Researcher: A lysine stands at the edge of a largely hydrophobic site on this transcriptional regulator from Methanopyri, reaching toward a pair of aspartates on a 76-residue minibinder.

The target sequence is MIEPRDFLRYFLYSYVVTSAQLLGNKAPTLRRMVCRNAVKAMLEEHPELKEKDPIELAVSIAESFLGANTEKEEKDGETVVHVRGCRICPRDLIDAFVEEHPNLEEHVYGYNVCAFTTMLQEILEALDEEMELEHEPEGRGHCRVILRKKS

The starting binder is GRRLSEEEIEEIAFAMEQMAESLEEVLDSLENGEDDDFEELLDDDDDPDEIIDKAQKFFDRLMKLAQEFIEFFEDA

This is the structural model for those sequences.
Amino acid sequence: MIEPRDFLRYFLYSYVVTSAQLLGNKAPTLRRMVCRNAVKAMLEEHPELKEKDPIELAVSIAESFLGANTEKEEKDGETVVHVRGCRICPRDLIDAFVEEHPNLEEHVYGYNVCAFTTMLQEILEALDEEMELEHEPEGRGHCRVILRKKS
Amino acid sequence: GRRLSEEEIEEIAFAMEQMAESLEEVLDSLENGEDDDFEELLDDDDDPDEIIDKAQKFFDRLMKLAQEFIEFFEDA
Repeated sequence: MIEPRDFLRYFLYSYVVTSAQLLGNKAPTLRRMVCRNAVKAMLEEHPELKEKDPIELAVSIAESFLGANTEKEEKDGETVVHVRGCRICPRDLIDAFVEEHPNLEEHVYGYNVCAFTTMLQEILEALDEEMELEHEPEGRGHCRVILRKKS
Repeated sequence: GRRLSEEEIEEIAFAMEQMAESLEEVLDSLENGEDDDFEELLDDDDDPDEIIDKAQKFFDRLMKLAQEFIEFFEDA
């Protein structure tokens, strides 16, 4: 039986791969523009988010919306948020799609395919934070979000 | 547990609709010729009408999928 979060997972998969199929090399840029617009709208509606610590925001979204467990590790000026059990992660489906359509690889991966970390990335950009974010997937529903200061 | 809470269904529908709405707002910006968005997406070799039409088809596909979710989980 399909659960609502499974449907969102398939929706996110379709969002990524349909953009690549229809828009080709424009897909990564369009997805970034969409994400930036969503962040702008969210910050206008919820201006209190402008004052939140990005690490706390990442943990909050992962636990409250994604249904994931998080574990934080601090090391050498970096904070790593381990995310486990993200209920909406489409990574396995997207990777399989690219394996079957290798000519679309850059149209898919030209922009980060994870909706969660792209939203965080665009929030950091919108707030002019001196932080950068790196996303390292570790299979379906598991990943690391690495936050560090820009030099 | 058989059925998910109504709140969870509403949250998922809201997320999908917000993504589609954000895409629609980007499309409106492109159609109105706003210089920053237009220049970010389109270069001299592009046919703007063709690319906007493809983005509209992309939007239509997302809206159809979001509506199918709502119909699947509603008792009509």

How do they fit together?

Modeller: Every structure and binding effect here is predicted, not measured. The binder's first and third helices cover target Phe7, Phe11, Tyr15 and their neighbours, while its second helix and the following loop meet target Met33 and that lysine, Lys26. Each trial changes the binder and is compared with the reference, the best design so far.

Researcher: The first trial is V26Y+L42W. Binder Val26 rests against target Met33 and Val34, and binder Leu42 only grazes target Lys26. What happens?

Modeller: The design ranks far lower. Tyr26 meets target Leu30 and Met33 but leaves Val34, and Trp42 gains nothing. Binder Ser22 also loses its hydrogen bond to target Asn37. The added bulk may disturb the fit, though either change could be responsible.

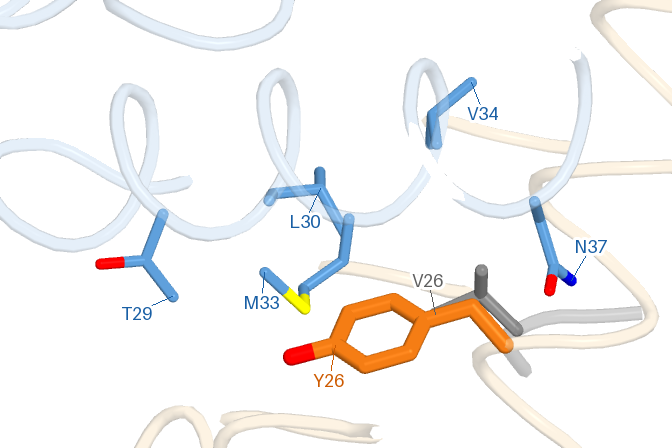
V26Y near target Leu30, Met33 and Val34, with the old side chain gray, the new one orange and target residues blue. Only one of the repeated predictions is pictured each time, with dashes for its possible hydrogen bonds; some don't hold up in repeat predictions, and the text doesn't count them.

Researcher: What about F69Y, where the phenylalanine touches target Pro4 and Phe7?

Modeller: The prediction is about level. Tyr69 keeps target Phe7 and trades Pro4 for Phe11, so the ring probably does a similar job. The reference stays.

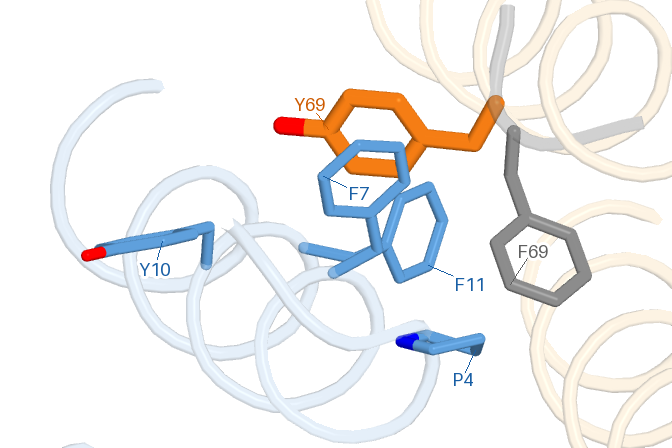
F69Y beside target Pro4, Phe7 and Phe11.

Researcher: And D43G+A55L? Binder Asp43 forms a salt bridge with target Lys26, and Ala55 hardly reaches target Leu23 and Leu30.

Modeller: That comes out far behind. Leu55 now presses against both leucines, but Gly43 cannot form the salt bridge. Lost charge pairing, a looser loop or crowding by the larger side chain could each contribute.

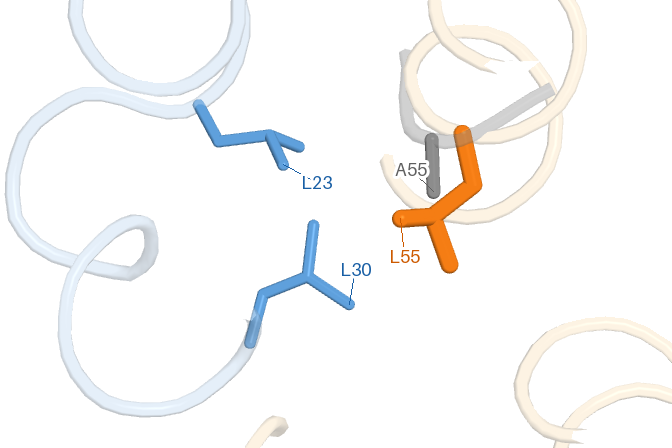
A55L with target Leu23 and Leu30.

Researcher: In L42V+L62Q, the first leucine brushes target Lys26 and the second lies against target Phe11 and Tyr15. How does it fare?

Modeller: It is less likely to bind, by the model. Val42 has no lasting target contact. Gln62 keeps both aromatic neighbours and hydrogen-bonds to target Ser14, but that may not repay putting a polar amide in hydrophobic surroundings.

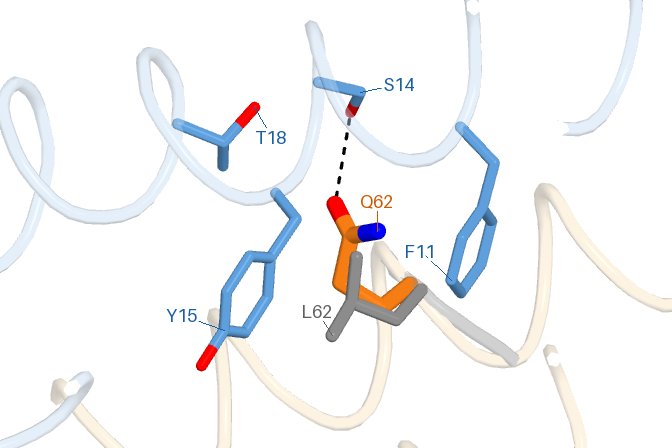
L62Q among target Phe11, Ser14 and Tyr15.

Researcher: Next is M16I+F58I. Binder Met16 touches target Phe11, while Phe58 spans target Tyr15, Thr18, Ser19, Leu23 and Leu30.

Modeller: The pair ranks much lower. Ile16 adds target Phe7, while Ile58 picks up Leu22 but loses Tyr15 and Leu30. The broad ring may bridge the target's helices in a way isoleucine cannot, although its effect is not isolated.

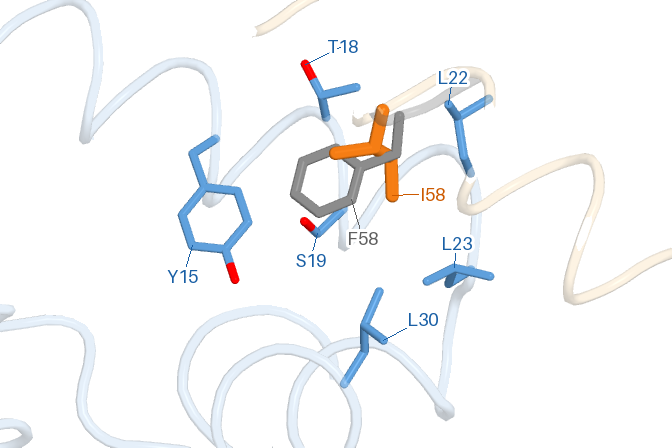
F58I near target Tyr15, Leu22, Leu23 and Leu30.

Researcher: What does L41Y do? The leucine nestles among target Lys26, Thr29, Leu30 and Met33, with a backbone hydrogen bond to Lys26.

Modeller: By the model, it makes binding far less likely. Tyr41 retains the backbone bond but otherwise rests only against target Thr29, and binder Asp43 loses its salt bridge. The ring seems too large for the leucine's niche.

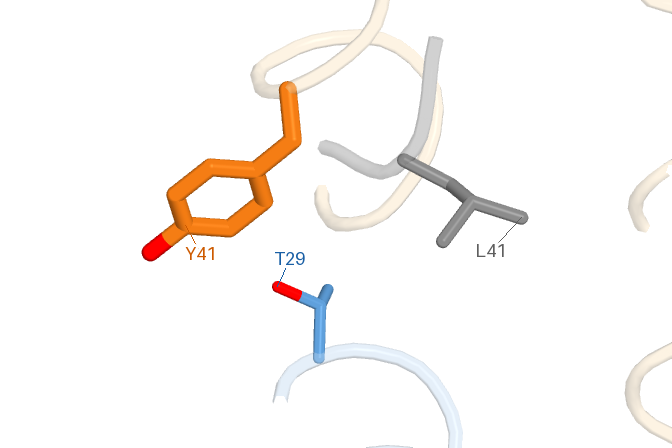
L41Y beside target Thr29, with the old binder laid onto the new pose.

Researcher: And S22G? That serine hydrogen-bonds to target Asn37 and touches Ala38.

Modeller: It falls behind in the prediction. Gly22 scarcely contacts the target, and binder Glu25 loses its own bond to target Asn37. Glycine probably costs both local packing and helix stability.

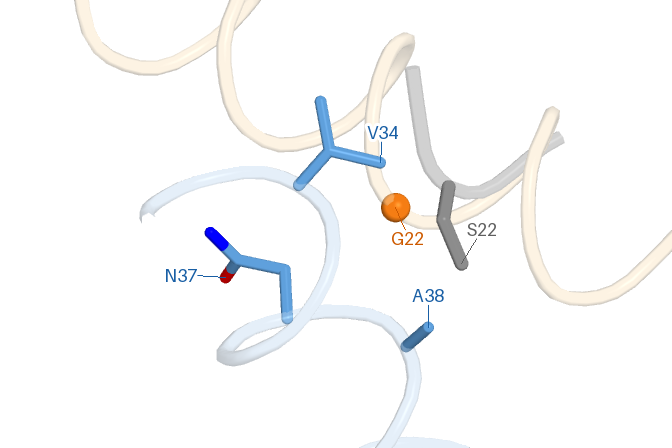
S22G facing target Val34, Asn37 and Ala38.

Researcher: How about F72L, where the old ring meets target Phe7?

Modeller: This ranks higher and becomes the reference. Leu72 still touches target Phe7, and binder Met16 now reaches target Phe7 and Leu8. The smaller side chain may let the hydrophobic surfaces settle together, even though salt bridges to target Arg5 and Arg36 disappear.

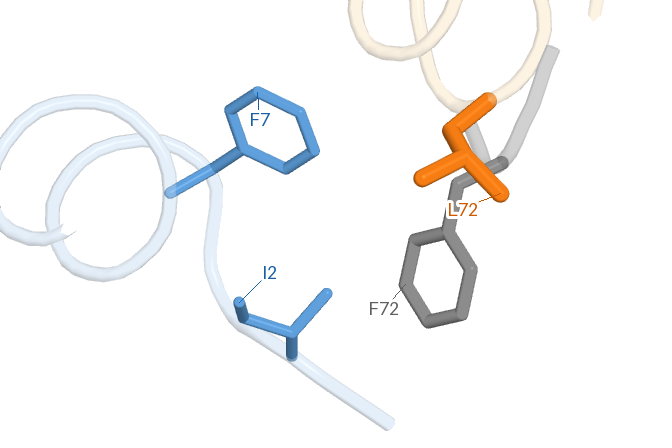
F72L with target Ile2 and Phe7.

Researcher: Now S22H+L62I. Binder Ser22 hydrogen-bonds to target Asn37 and the backbone of Ala38, and Leu62 contacts target Phe11 and Tyr15.

Modeller: The result ranks below the reference. His22 keeps the bond to target Asn37 but loses the one to Ala38, while Ile62 keeps both partners. Binder Met16 also slips off target Phe7. Either altered shape might shift the helices.

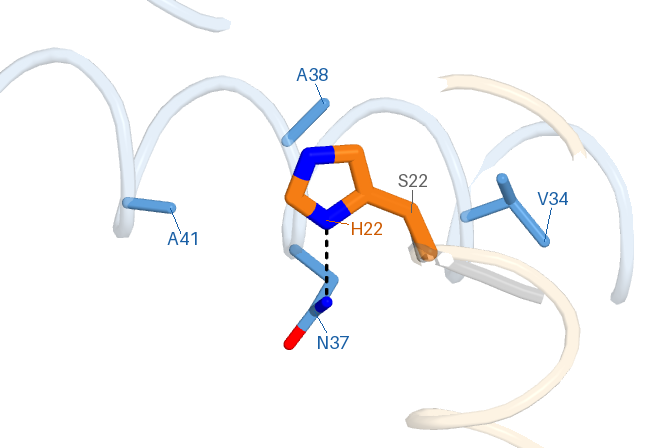
S22H near target Asn37 and Ala38.

Researcher: What of L23M+R61H? Binder Leu23 sits against target Leu30 and Val34, and Arg61 against target Thr18.

Modeller: The prediction puts it well behind, by a large margin. Met23 exchanges target Leu30 for Tyr15, and His61 keeps target Thr18 while adding a hydrogen bond to Ser14. Losing the fit between the leucines may matter, but the changes cannot be separated.

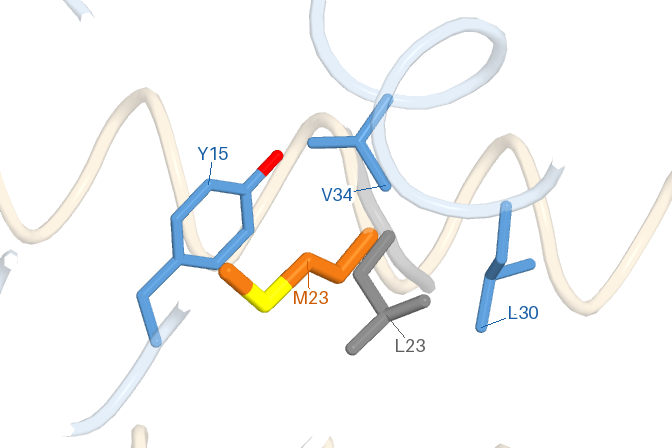
L23M among target Tyr15, Leu30 and Val34.

Researcher: Take L41Q+D46E. Binder Leu41 occupies the niche by target Leu30 and Met33, and Asp46 pairs with target Lys26.

Modeller: This is much less likely to bind, by the model. Glu46 preserves the salt bridge. Gln41 hydrogen-bonds to target Thr29 but, like tyrosine, loses Leu30 and Met33. That shared loss suggests the position needs a compact hydrophobic side chain.

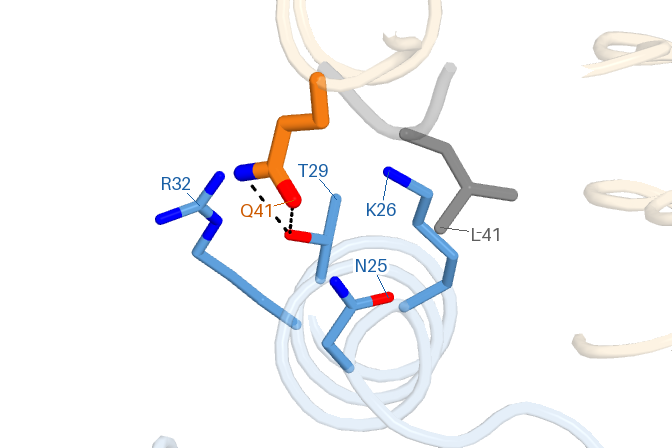
L41Q near target Lys26 and Thr29, with the old binder laid onto the new pose.

Researcher: And D37V+F69Y? Binder Asp37 touches target Met33, and Phe69 touches target Pro4 and Phe7.

Modeller: It comes out ahead and is the new reference, carrying F72L along. Both positions keep their partners. Nearby, binder Gln18 reaches target Ala38 and binder Val26 reaches target Leu30, while side-chain hydrogen bonds to target Asn37 are lost. Valine plausibly suits a methionine neighbour better than aspartate does. F69Y alone was neutral, but on an earlier reference, so the gain belongs to the pair.

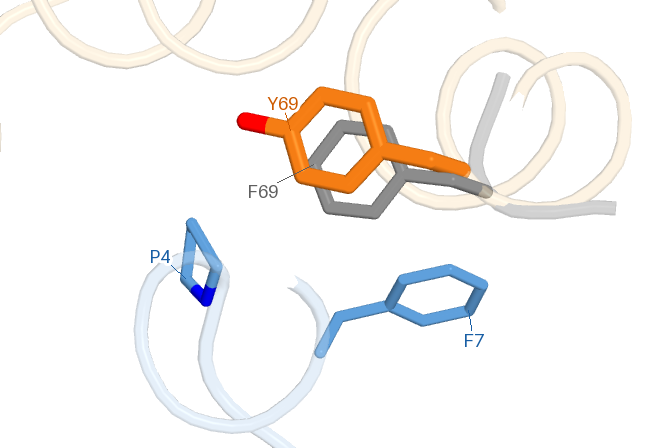
F69Y against target Pro4 and Phe7.

Researcher: Next, L4F+Q56K. Binder Leu4 lies against target Pro4 and Arg5, while Gln56 has no stable target contact.

Modeller: That ranks lower. Phe4 moves toward target Ile2 and Glu3, keeping Pro4, and Lys56 stays clear of the target. Binder Met16 loses target Phe7 and Leu8, so the ring may be displacing this end of the interface.

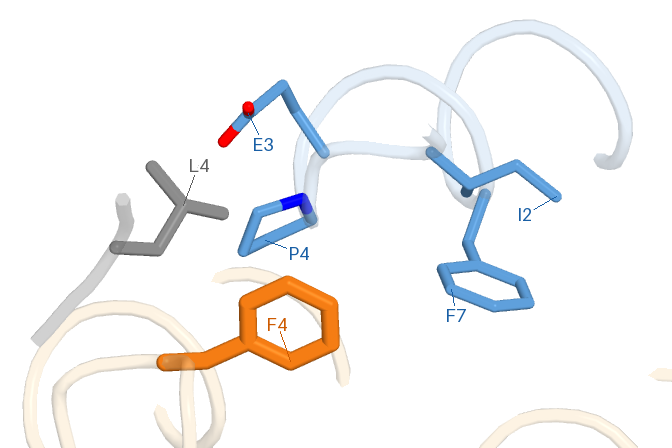
L4F near target Ile2, Glu3 and Pro4, with the old binder laid onto the new pose.

Researcher: What about G1N+F73E? Binder Gly1 is free of the target, and Phe73 covers target Ile2, Glu3, Pro4 and Phe7.

Modeller: The model finds it less likely to bind. Asn1 only skims the target, and Glu73 gives up the ring's contacts. A carboxylate is probably a poor match for this mostly nonpolar patch with an acidic residue in it.

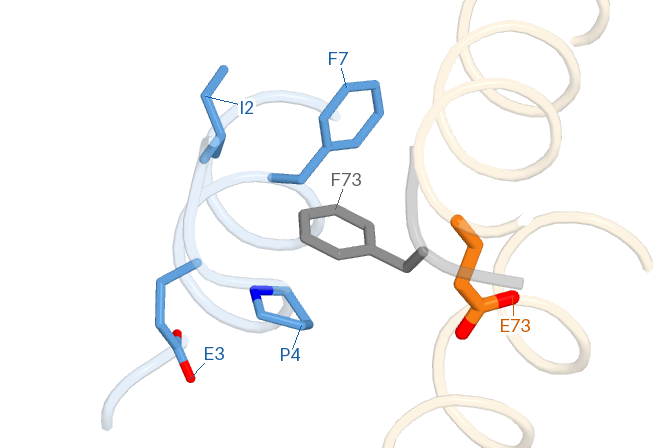
F73E with target Ile2, Glu3, Pro4 and Phe7.

Researcher: In A13L+Q67K, neither original residue makes a persistent target contact. What follows?

Modeller: The design lands far behind in the prediction. Neither new residue engages the target, though binder Gln18 loses target Ala38 and binder Ser22 loses target Asn37. The contacts do not explain so large a drop; an effect on the binder's own fold is possible.

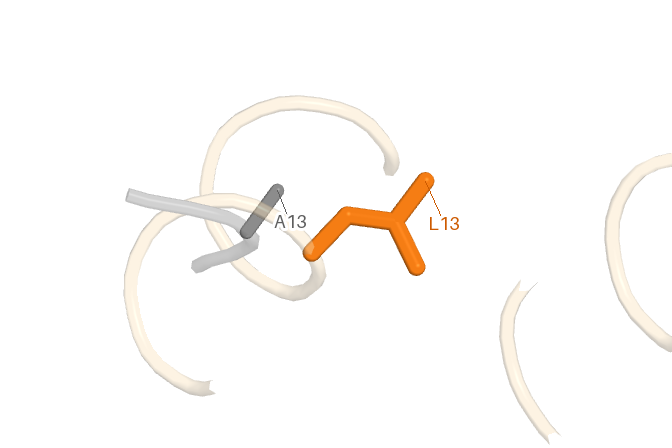
A13L, with no target residue close enough to be drawn.

Researcher: And K54D+E68H? Binder Lys54 lies along target Leu22 and Leu23, and Glu68 touches target Phe7.

Modeller: It ranks lower. Asp54 retains only target Leu23, and His68 leaves the interface. The old side chains, although charged, probably offered useful carbon surface to those hydrophobic neighbours.

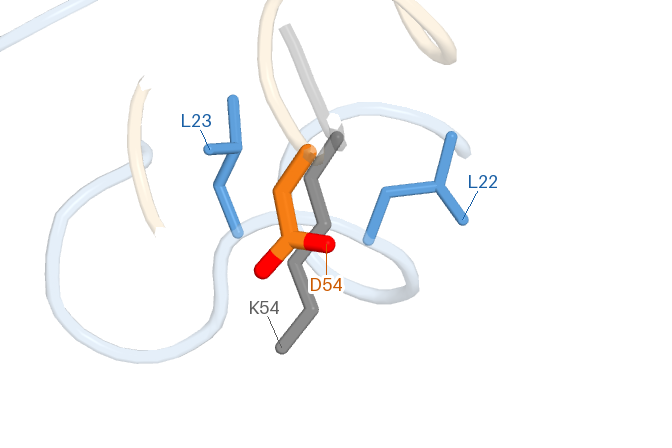
K54D beside target Leu22 and Leu23.

Researcher: Consider R2Q+E40A. Binder Arg2 has no regular partner, while Glu40 touches target Thr29 and Met33 and forms a salt bridge with Arg36.

Modeller: It ranks about even, so the reference stands. Gln2 stays off the target, and Ala40 loses the salt bridge and most of the packing. That ion pair appears dispensable, perhaps because water competes for it.

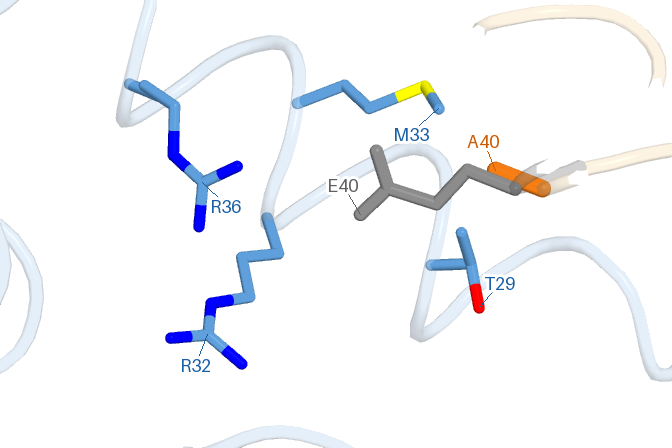
E40A near target Thr29, Met33 and Arg36.

Researcher: What does L4F do alone, replacing the leucine against target Pro4 and Arg5?

Modeller: It comes out behind. Phe4 again turns toward target Ile2 and Glu3, and binder Met16 again loses target Phe7 and Leu8. The ring is therefore unfavourable without Q56K, probably because it disrupts neighbouring packing.

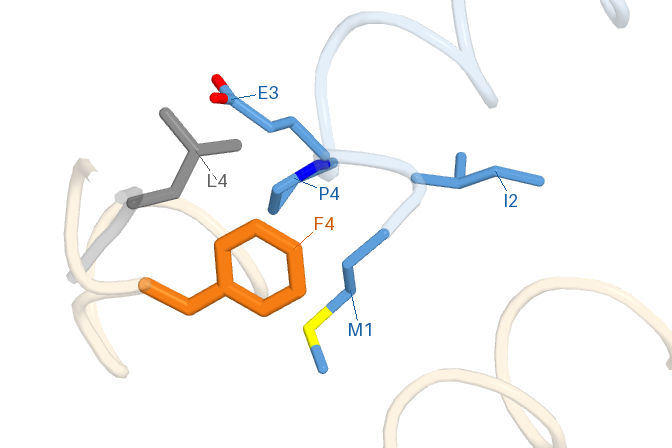
L4F by target Ile2, Glu3 and Pro4, with the old binder laid onto the new pose.

Researcher: And F73Y, where the phenylalanine covers target Ile2, Glu3, Pro4 and Phe7?

Modeller: Binding becomes less likely, by the model. Tyr73 touches target Met1 and Pro4 and hydrogen-bonds to the backbone of Ile2, but leaves Phe7. As with glutamate, a polar group here seems to come at the expense of hydrophobic cover.

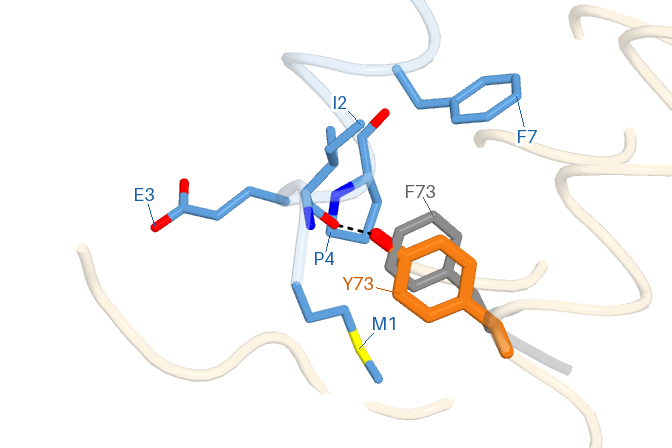
F73Y among target Met1, Ile2, Pro4 and Phe7.

Researcher: Which design is best overall?

Modeller: The one carrying D37V+F69Y+F72L, which ranks above the start and has a confidently predicted interface.

Its sequence is GRRLSEEEIEEIAFAMEQMAESLEEVLDSLENGEDDVFEELLDDDDDPDEIIDKAQKFFDRLMKLAQEYIELFEDA

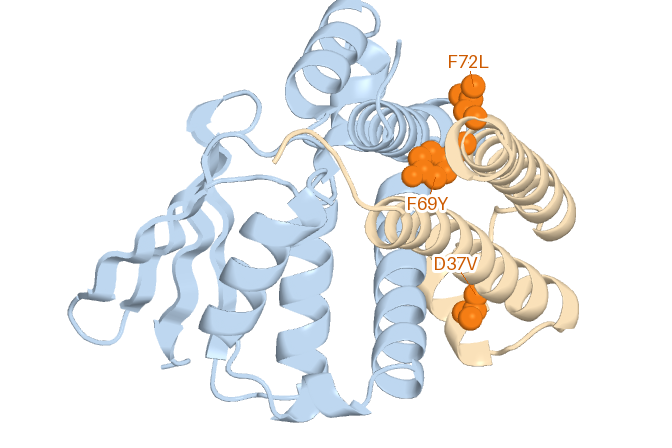
The final complex, with the target pale blue, the binder pale orange and side chains differing from the start as orange spheres.

Researcher: What does this target want from a binder?

Modeller: The predictions favor closely fitted hydrophobic side chains. Single changes support binder Leu41 against target Leu30 and Met33, and binder Leu4, Leu72 and Phe73 around target Pro4 and Phe7. Position 69 accepts phenylalanine or tyrosine, and position 22 prefers serine to glycine beside target Asn37.

Paired changes suggest, less firmly, keeping binder Phe58 and Leu62 by target Tyr15, binder Leu23 and Val26 by target Leu30, and binder Val37 by target Met33. They are also consistent with a long side chain at binder position 54 and an acidic loop facing target Lys26, whereas the salt bridge to target Arg36 looks optional.

The predictions weigh against aromatic bulk at binder positions 4, 41 and 72, polar groups at 73, and probably at 41 and 62, and new hydrogen bonds gained at the cost of hydrophobic packing.